Student: The target is a PRC-barrel domain-containing protein from Actinomycetota.

Target sequence: MLFSKSRKHKVVSTGTAETVARVKGFVVDPATRHVVALMVRKSKQGDTLPWTRISGFGPDAVTVADEAAIGPADEPIAALSGKSNTMLKKQAISSFGDHIGTVTDVAFDGDTGAIQSVLVDGEPVPADRLLGVGSYAVVLEAEPTP

Starting minibinder: SNLKKNIRAIFQEGGFTVGTPEADFEALIKILELVKNDKEYFERQEKFYNIMIKKGREDKLSKKERKAVDKKIKELEKKIKEVKKELEKQ

Predicted structure:
């Protein structure tokens, strides 16, 4: 799954088959390298859908059992979801300040939320190099020097 | 070797996971404390600090956030200068 292709998905309640929100963005925990929540819009319940409340992440829609899965962010998610903490279009730099490129996309596992790679100028960088998502840059681990 | 692991931990547990520039600079100050006695490692990290300082100064922030970030930037710059002086004595 790609962030760029998933960010406009409908959120559908399986109980009613009704659209209850739309995906606006992704909350990533760089320490675990997982999507931990979705930011959503067009919901009366709030702006946050925790990953653990998702029934399925499909190619065209995200499903939840009940619209009540959406709510305000809890404290751990709120700490990760600050207004400047997005990955798409952010500069990618190494842990030693080398400019790598621009984050053009992020690949993730739709079943687990695990980050698989960060696409920098379209080229995949393995997720195990992801160190942080800061206000000014996505930080990727540099190769060690001899 | 423990230095690399400790720096990774600061990135993974620290300010590059919260959504404010102030927290990012606080994490950089912590990394600086870890590398202050290792000249080669410090010199590699210094490029990263300088890029982040430039970006933090150029950013458009609220009046309150501008003040907080500028204070942290000045603290970081002061510590970089102190570490440079100490490493030159080696």
């Amino acid at each position: 799954m790609l962030f760029s292709k998933s960010r406009k998905h409908k959120v559908v309640s399986t109980g009613t088959a009704e659209t209850v929100a739309r995906v606006k963005g992704f909350v990533v925990d760089p320490a675990t390298r997982h999507v931990v929540a979705l930011m959503v819009r067009k919901s009366k319940q709030g702006d946050t859908l925790p990953w653990t409340r998702i029934s399925g992440f499909g190619p065209d829609a995200v499903t939840v059992a009940d619209e009540a899965a959406i709510g305000p962010a809890d404290e751990p998610i709120a700490a990760l979801s600050g207004k400047s903490n997005t990955m798409l279009k952010k500069q990618a730099i190494s842990s030693f300040g080398d400019h790598i490129g621009t984050v053009t996309d992020v690949a993730f596992d739709g079943d687990t939320g695990a980050i698989q790679s960060v696409l920098v100028d379209g080229e995949p960088v393995p997720a195990d190099r992801l160190l942080g998502v800061g206000s000014y840059a996505v930080v990727l681990e540099a190769e060690p020097t001899p | 070797s423990n230095l690399k692991k400790n720096i990774r931990a600061i990135f993974q547990e620290g300010g590059f996971t919260v959504g404010t520039p102030e927290a990012d600079f606080e994490a950089l100050i912590k990394i600086l404390e870890l590398v202050k006695n290792d000249k080669e490692y410090f010199e590699r990290q210094e490029k990263f600090y300088n890029i982040m300082i430039k970006k933090g100064r150029e950013d458009k922030l609220s009046k309150k956030e501008r003040k907080a970030v500028d204070k942290k930037i000045k603290e970081l710059e002061k510590k970089i200068k102190e570490v440079k002086k100490e490493l030159e004595k080696q």

All structures and outcomes here are computed, and none has been checked by experiment.

If we introduce Thr17Val + Arg44Tyr + Phe48Tyr, should we expect the binder to improve?

Tutor: No, expect a decline. In the starting design, Thr17 rests on target Pro30, Arg44 on target Phe96, and Phe48 on target Ile93 and Gly97. The variant has no reliable pose. A new hydroxyl at 48 may suit that nonpolar patch poorly, but any of the mutations could be responsible.

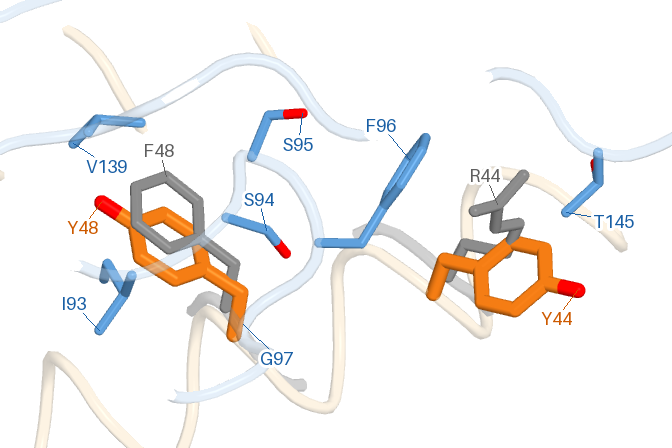
Phe48Tyr and Arg44Tyr laid onto the earlier pose near target Ile93, Phe96 and Gly97, with old side chains gray, new ones orange and target residues blue. Only one of the repeated predictions is pictured each time, with dashes for its possible hydrogen bonds; a bond that most other predictions lack is treated as absent in the text.

Student: Which is predicted to bind more tightly, Val18Thr + Gly19Leu + Asp24Gly or the incumbent?

Tutor: The incumbent, still the starting design. Glycine gives up Asp24's packing on target Gly134 and its hydrogen bond to the target's Ser135 backbone. Leu19 bonds to Ser135 instead, and Thr18 remains peripheral. The binder shifts, and its third helix loses contacts with target Phe96, Gly97 and Tyr136, which may outweigh the gain.

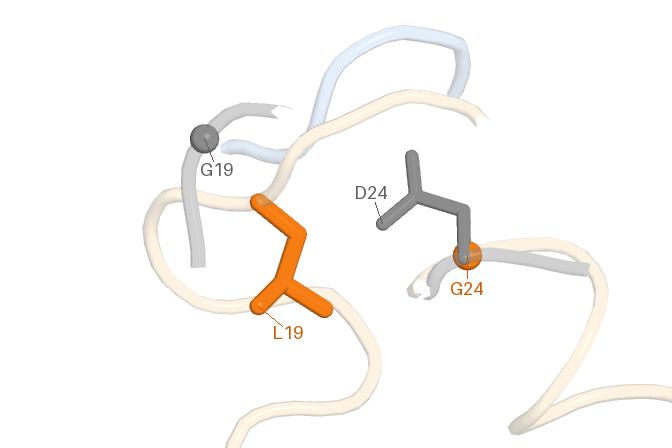
Gly19Leu and Asp24Gly, with the old binder laid onto the new pose.

Student: Does Gln12Ser + Phe25Tyr + Arg44Lys gain or lose predicted affinity?

Tutor: It gains, and becomes the incumbent. Gln12, in the first helix, only grazes target Leu131, whereas serine settles against target Pro30 and Ala31. Positions 25 and 44 keep their respective target partners, Tyr136 and Phe96. A small residue plausibly fits closer at 12, though its effect is not isolated.

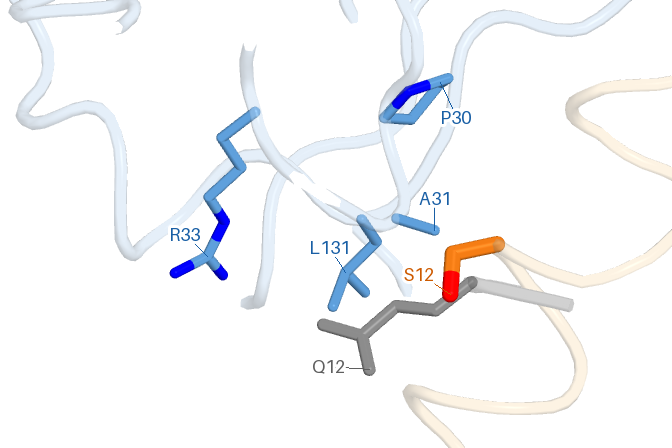
Gln12Ser beside target Pro30, Ala31 and Leu131.

Student: Should we expect Phe16Leu + Thr17Ser + Gly56Pro to help?

Tutor: No, expect a steep decline, with no dependable pose. In the incumbent's loop, Phe16 covers target Gly132, Val133, Gly134 and Val139, while Thr17 touches target Pro30 and Leu80. Smaller side chains probably cover less, and proline may distort the third helix near target Tyr136.

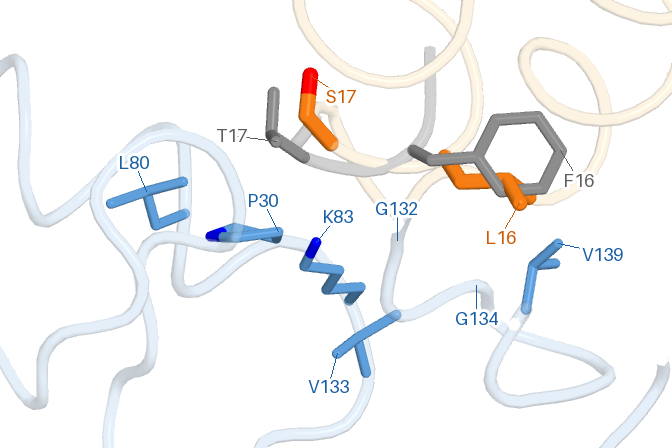
Phe16Leu and Thr17Ser near target Pro30, Leu80, Val133 and Val139.

Student: Compare Asp24Gln + Gln45Thr with the incumbent: which should bind more tightly?

Tutor: The variant should, so it takes over. Gln24, in the second helix, keeps aspartate's hydrogen bonds to the backbone and side chain of target Ser135 and now packs against that residue. Thr45 stays on target Phe96. Elsewhere, binder Arg8 gains bonds to the backbone of target Pro30 and Ala31, and binder Thr17 to target Asn85. Some other contacts lapse, so the benefit may lie in how the whole binder settles.

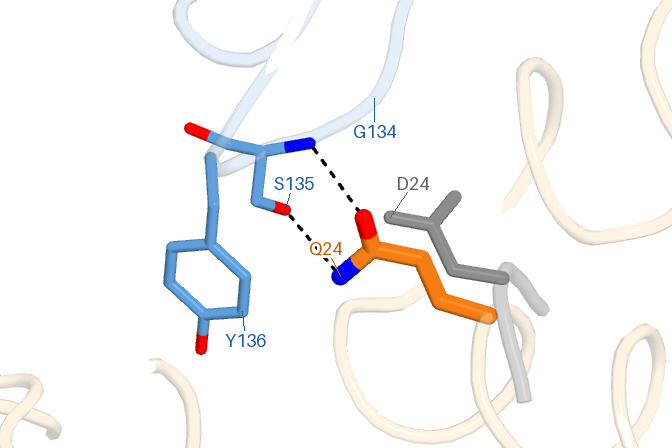
Asp24Gln beside target Gly134, Ser135 and Tyr136.

Student: Does Phe11Ile + Gln24Arg gain or lose affinity in the predictions?

Tutor: It loses a great deal, and no convincing pose emerges. Phe11 lies on target Leu131 and Val139, a greasy surface that branched isoleucine may cover less well. Arginine may also be unable to reproduce Gln24's bonds to target Ser135.

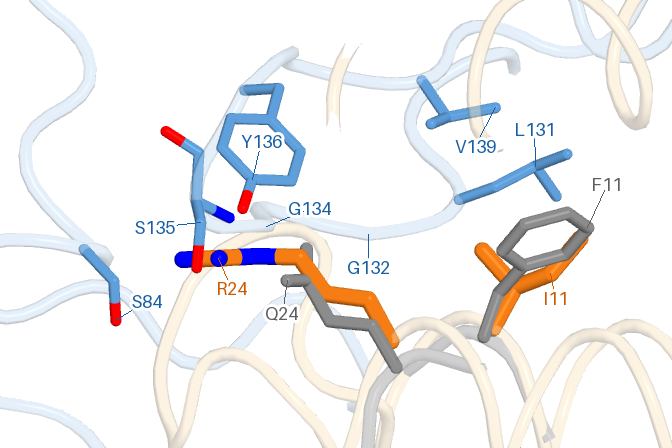
Phe11Ile and Gln24Arg laid onto the earlier pose near target Leu131, Ser135 and Val139.

Student: If we introduce Ser12Asn + Lys44Arg, should the binder improve?

Tutor: No, expect a large decline. Asn12 loses serine's packing on target Pro30 and Ala31 and its backbone bond to target Leu131. Binder Arg8 trades its backbone bonds there for a salt bridge with target Glu141. Since position 44 still touches target Phe96, the larger side chain at 12 is the likelier cause.

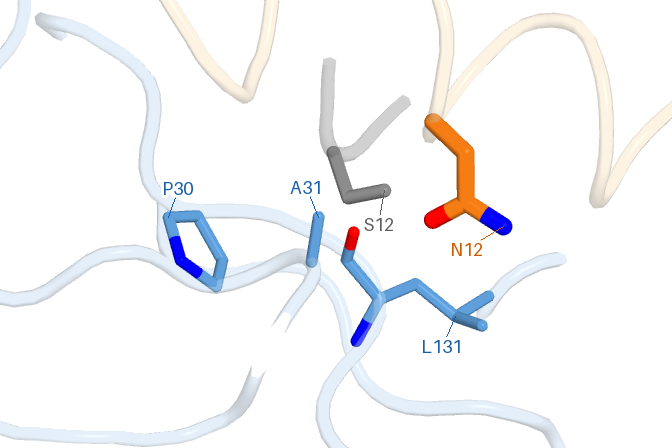
Ser12Asn near target Pro30, Ala31 and Leu131.

Student: Which is modelled as the tighter binder, Lys4Tyr + Gln24Glu + Lys47Gln or the incumbent?

Tutor: The incumbent, by far. Glu24 preserves the bonds to target Ser135, but replacing the lysines removes their salt bridges, from 4 to target Glu141 and from 47 to target Asp98. Tyr4 reaches target Phe96, the pose shifts, and the first helix loses contacts around target Pro30. Lost charge pairing may contribute.

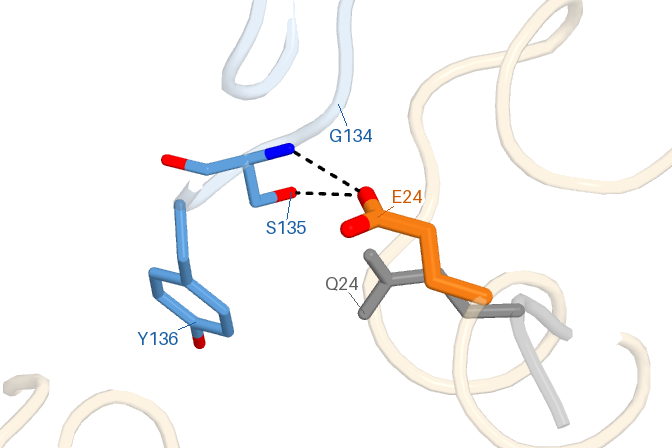
Gln24Glu beside target Gly134, Ser135 and Tyr136.

Student: Is Phe16Ser + Phe48Val + Asp59Met predicted to gain or lose affinity?

Tutor: It loses heavily and lacks a trustworthy pose. Phe16's ring leaves the target's Gly132 to Gly134 stretch, and Phe48's leaves a patch spanning target Ile93, Ser95, Phe96, Gly97 and Val139. Methionine also cannot repeat Asp59's hydrogen bond to target Tyr136. Shrinking both rings probably sacrifices too much buried surface.

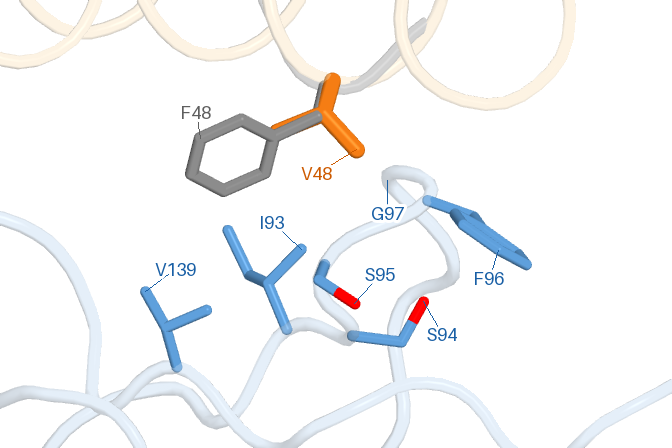
Phe48Val laid onto the earlier pose near target Ile93, Phe96, Gly97 and Val139.

Student: Should we expect an improvement from Phe16Tyr + Asp59Tyr?

Tutor: Yes, improvement is expected, and both are carried forward. Tyr16 retains phenylalanine's packing and adds a hydrogen bond to the backbone of target Ala137. In the loop after the third helix, Tyr59 exchanges aspartate's bond to target Tyr136 for packing across Ser135 and Tyr136. Binder Pro21 and Gln24 also engage that tyrosine. Either mutation could supply the gain.

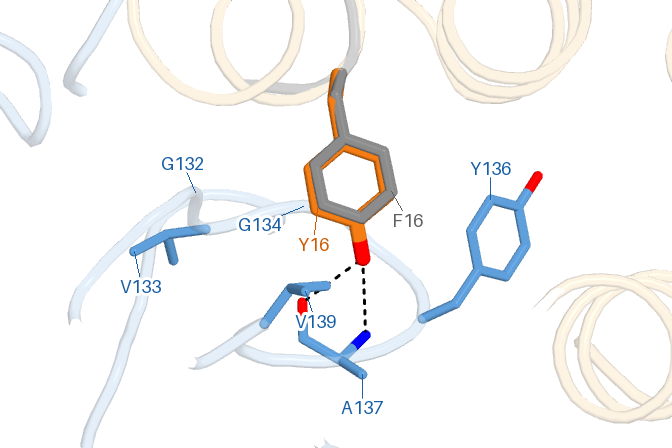
Phe16Tyr near target Val133, Gly134, Ala137 and Val139.

Student: Between Val18Leu + Tyr25Phe + Lys55Ala and the incumbent, which should bind more tightly?

Tutor: The variant, which is the new incumbent. Longer Leu18 packs on the target's helical Ala79 and Leu80, which valine only brushes. Phe25 stays against target Tyr136, so the hydroxyl seems dispensable. Ala55 gives up lysine's bond to target Gln91 and most contact with Tyr136, while binder Ile51 replaces Met52 on target Ile93. Better nonpolar packing may offset the losses.

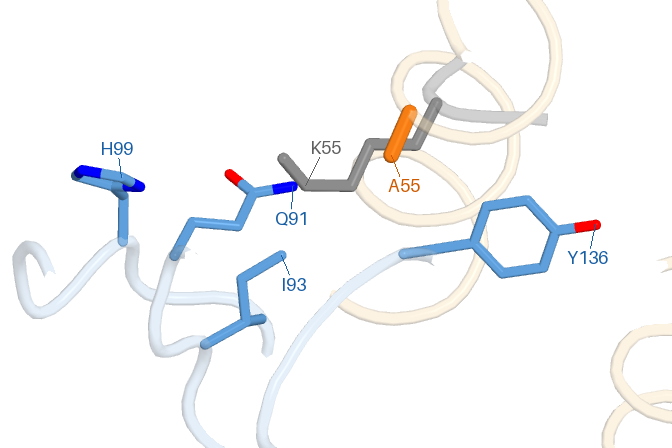
Lys55Ala near target Gln91, Ile93 and Tyr136.

Student: Does Phe25Ala + Val69Ile gain or lose computed affinity?

Tutor: It loses substantially, with no well-defined pose. Alanine removes the ring that meets target Tyr136, while Val69, in the fourth helix, hardly reaches that residue. The missing ring is the more obvious suspect, although isoleucine could disturb the binder's own packing.

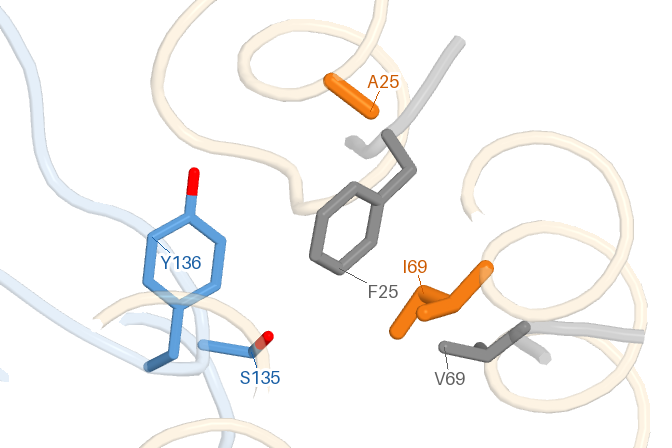
Phe25Ala and Val69Ile near target Ser135 and Tyr136.

Student: If we introduce Glu13Val + Gln24Phe + Phe48Arg, is improvement expected?

Tutor: No, expect a sharp decline and no settled pose. Glu13 rests on target Ala31, and valine may not match that fit. Phenylalanine cannot make Gln24's side-chain bonds to target Ser135, and Arg48 would bring charge to the largely nonpolar patch around target Ile93 and Val139.

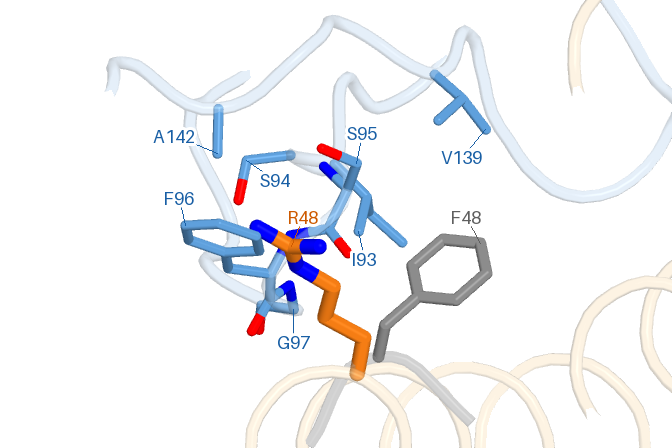
Phe48Arg laid onto the earlier pose near target Ile93, Phe96 and Val139.

Student: Which do the predictions favor, Lys4Ser + Lys47Glu + Ala55Val or the incumbent?

Tutor: The incumbent, by a wide margin. Lys47 packs on target Gly97 and pairs with target Asp98; glutamate loses the salt bridge and may be repelled. Ser4 drops an already faint contact with target Glu141. Val55 gains packing on target Tyr136, but binder Pro21 loses its bond to that residue.

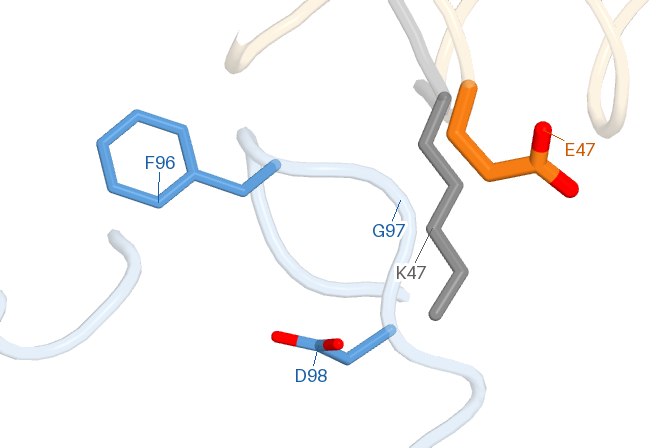
Lys47Glu near target Phe96, Gly97 and Asp98.

Student: Should Phe11Leu + Tyr16Gly + Val69Leu gain or lose affinity?

Tutor: It is predicted to lose a lot, with no credible pose. Glycine removes Tyr16's ring and its bond to target Ala137, while Leu11 replaces the ring on target Leu131. Both rings touch target Val139, so that area is probably left poorly covered. Position 69 has little target contact to lose.

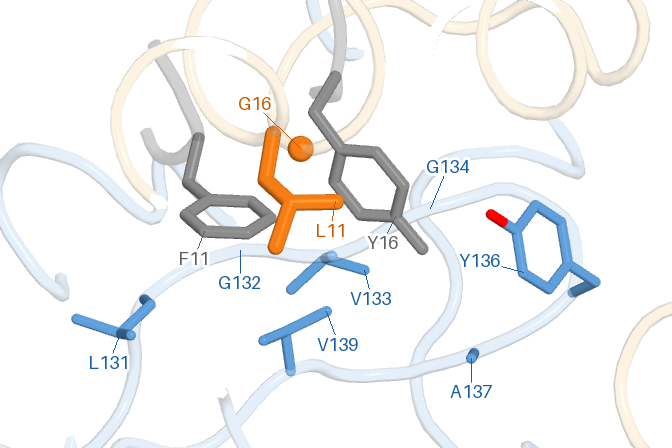
Tyr16Gly and Phe11Leu near target Leu131, Ala137 and Val139.

Student: Would we expect Arg8Leu + Tyr59Val to improve the binder?

Tutor: No, expect a major decline. Leu8 still packs on target Leu131 and removes a positive charge near target Arg33, but loses the bond to the target's Ala31 backbone. Val59 keeps target Tyr136 but no longer reaches Ser135. Those losses appear to outweigh any relief from repulsion.

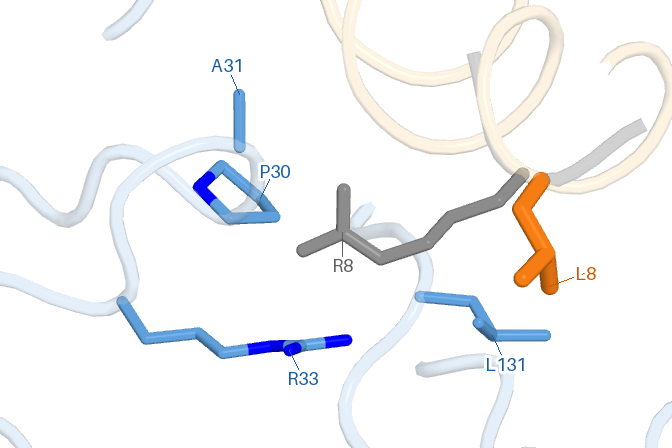
Arg8Leu near target Ala31, Arg33 and Leu131.

Student: Compare Phe48Leu + Tyr59Ser with the incumbent: which is predicted to bind more tightly?

Tutor: The incumbent, by a long way. Leu48 retains target Ser95, Phe96 and Gly97 but loses Ile93 and Val139, suggesting that it is too small to span the patch. Ser59 loses target Ser135, and binder Ile51 loses target Gly97 and His99. New packing by binder Met52 and Ala55 apparently does not compensate.

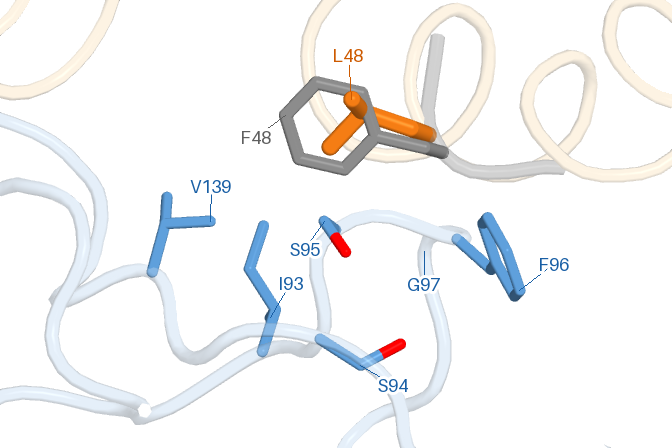
Phe48Leu near target Ile93, Phe96, Gly97 and Val139.

Student: Which design is best overall?

Tutor: The incumbent, carrying Gln12Ser + Phe16Tyr + Val18Leu + Asp24Gln + Arg44Lys + Gln45Thr + Lys55Ala + Asp59Tyr, with position 25 back to phenylalanine. It is predicted to bind far better than the starting design, and its interface is modelled with confidence.

Final sequence: SNLKKNIRAIFSEGGYTLGTPEAQFEALIKILELVKNDKEYFEKTEKFYNIMIKAGREYKLSKKERKAVDKKIKELEKKIKEVKKELEKQ

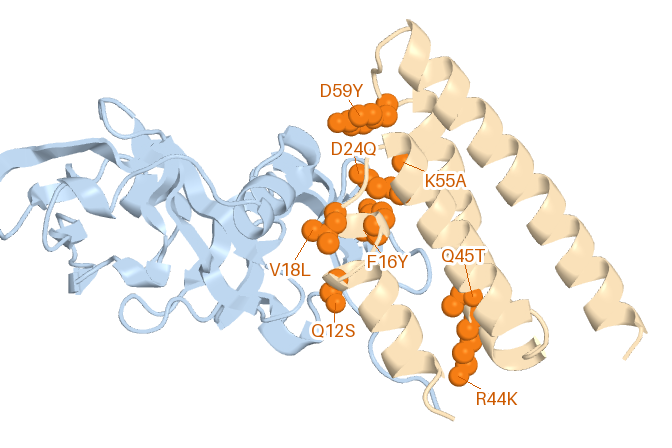
The final complex, with the target pale blue, the binder pale orange and side chains that differ from the start as orange spheres.

Student: What does this target want from a binder?

Tutor: The predictions favor aromatic rings over its exposed strands and loops: Phe11 on target Leu131 and Val139, Tyr16 along target Gly132 to Gly134 with a bond to Ala137, and Phe48 across target Ile93 to Gly97. Around target Tyr136, they favor a ring at 25 and tyrosine at 59. Leu18 adds nonpolar contact with target Ala79 and Leu80.

The favored polar residues are Arg8, bonding to the target's Ala31 backbone, a small serine at 12 beside target Pro30, Gln24 bonding to target Ser135, and a positive Lys47 opposite target Asp98.

They disfavor shrinking the rings, enlarging 12, removing the positive charge at 8 or 47, and placing glycine, charged arginine or bulky phenylalanine at 24. Because every variant combines mutations, each preference for a single position remains an inference.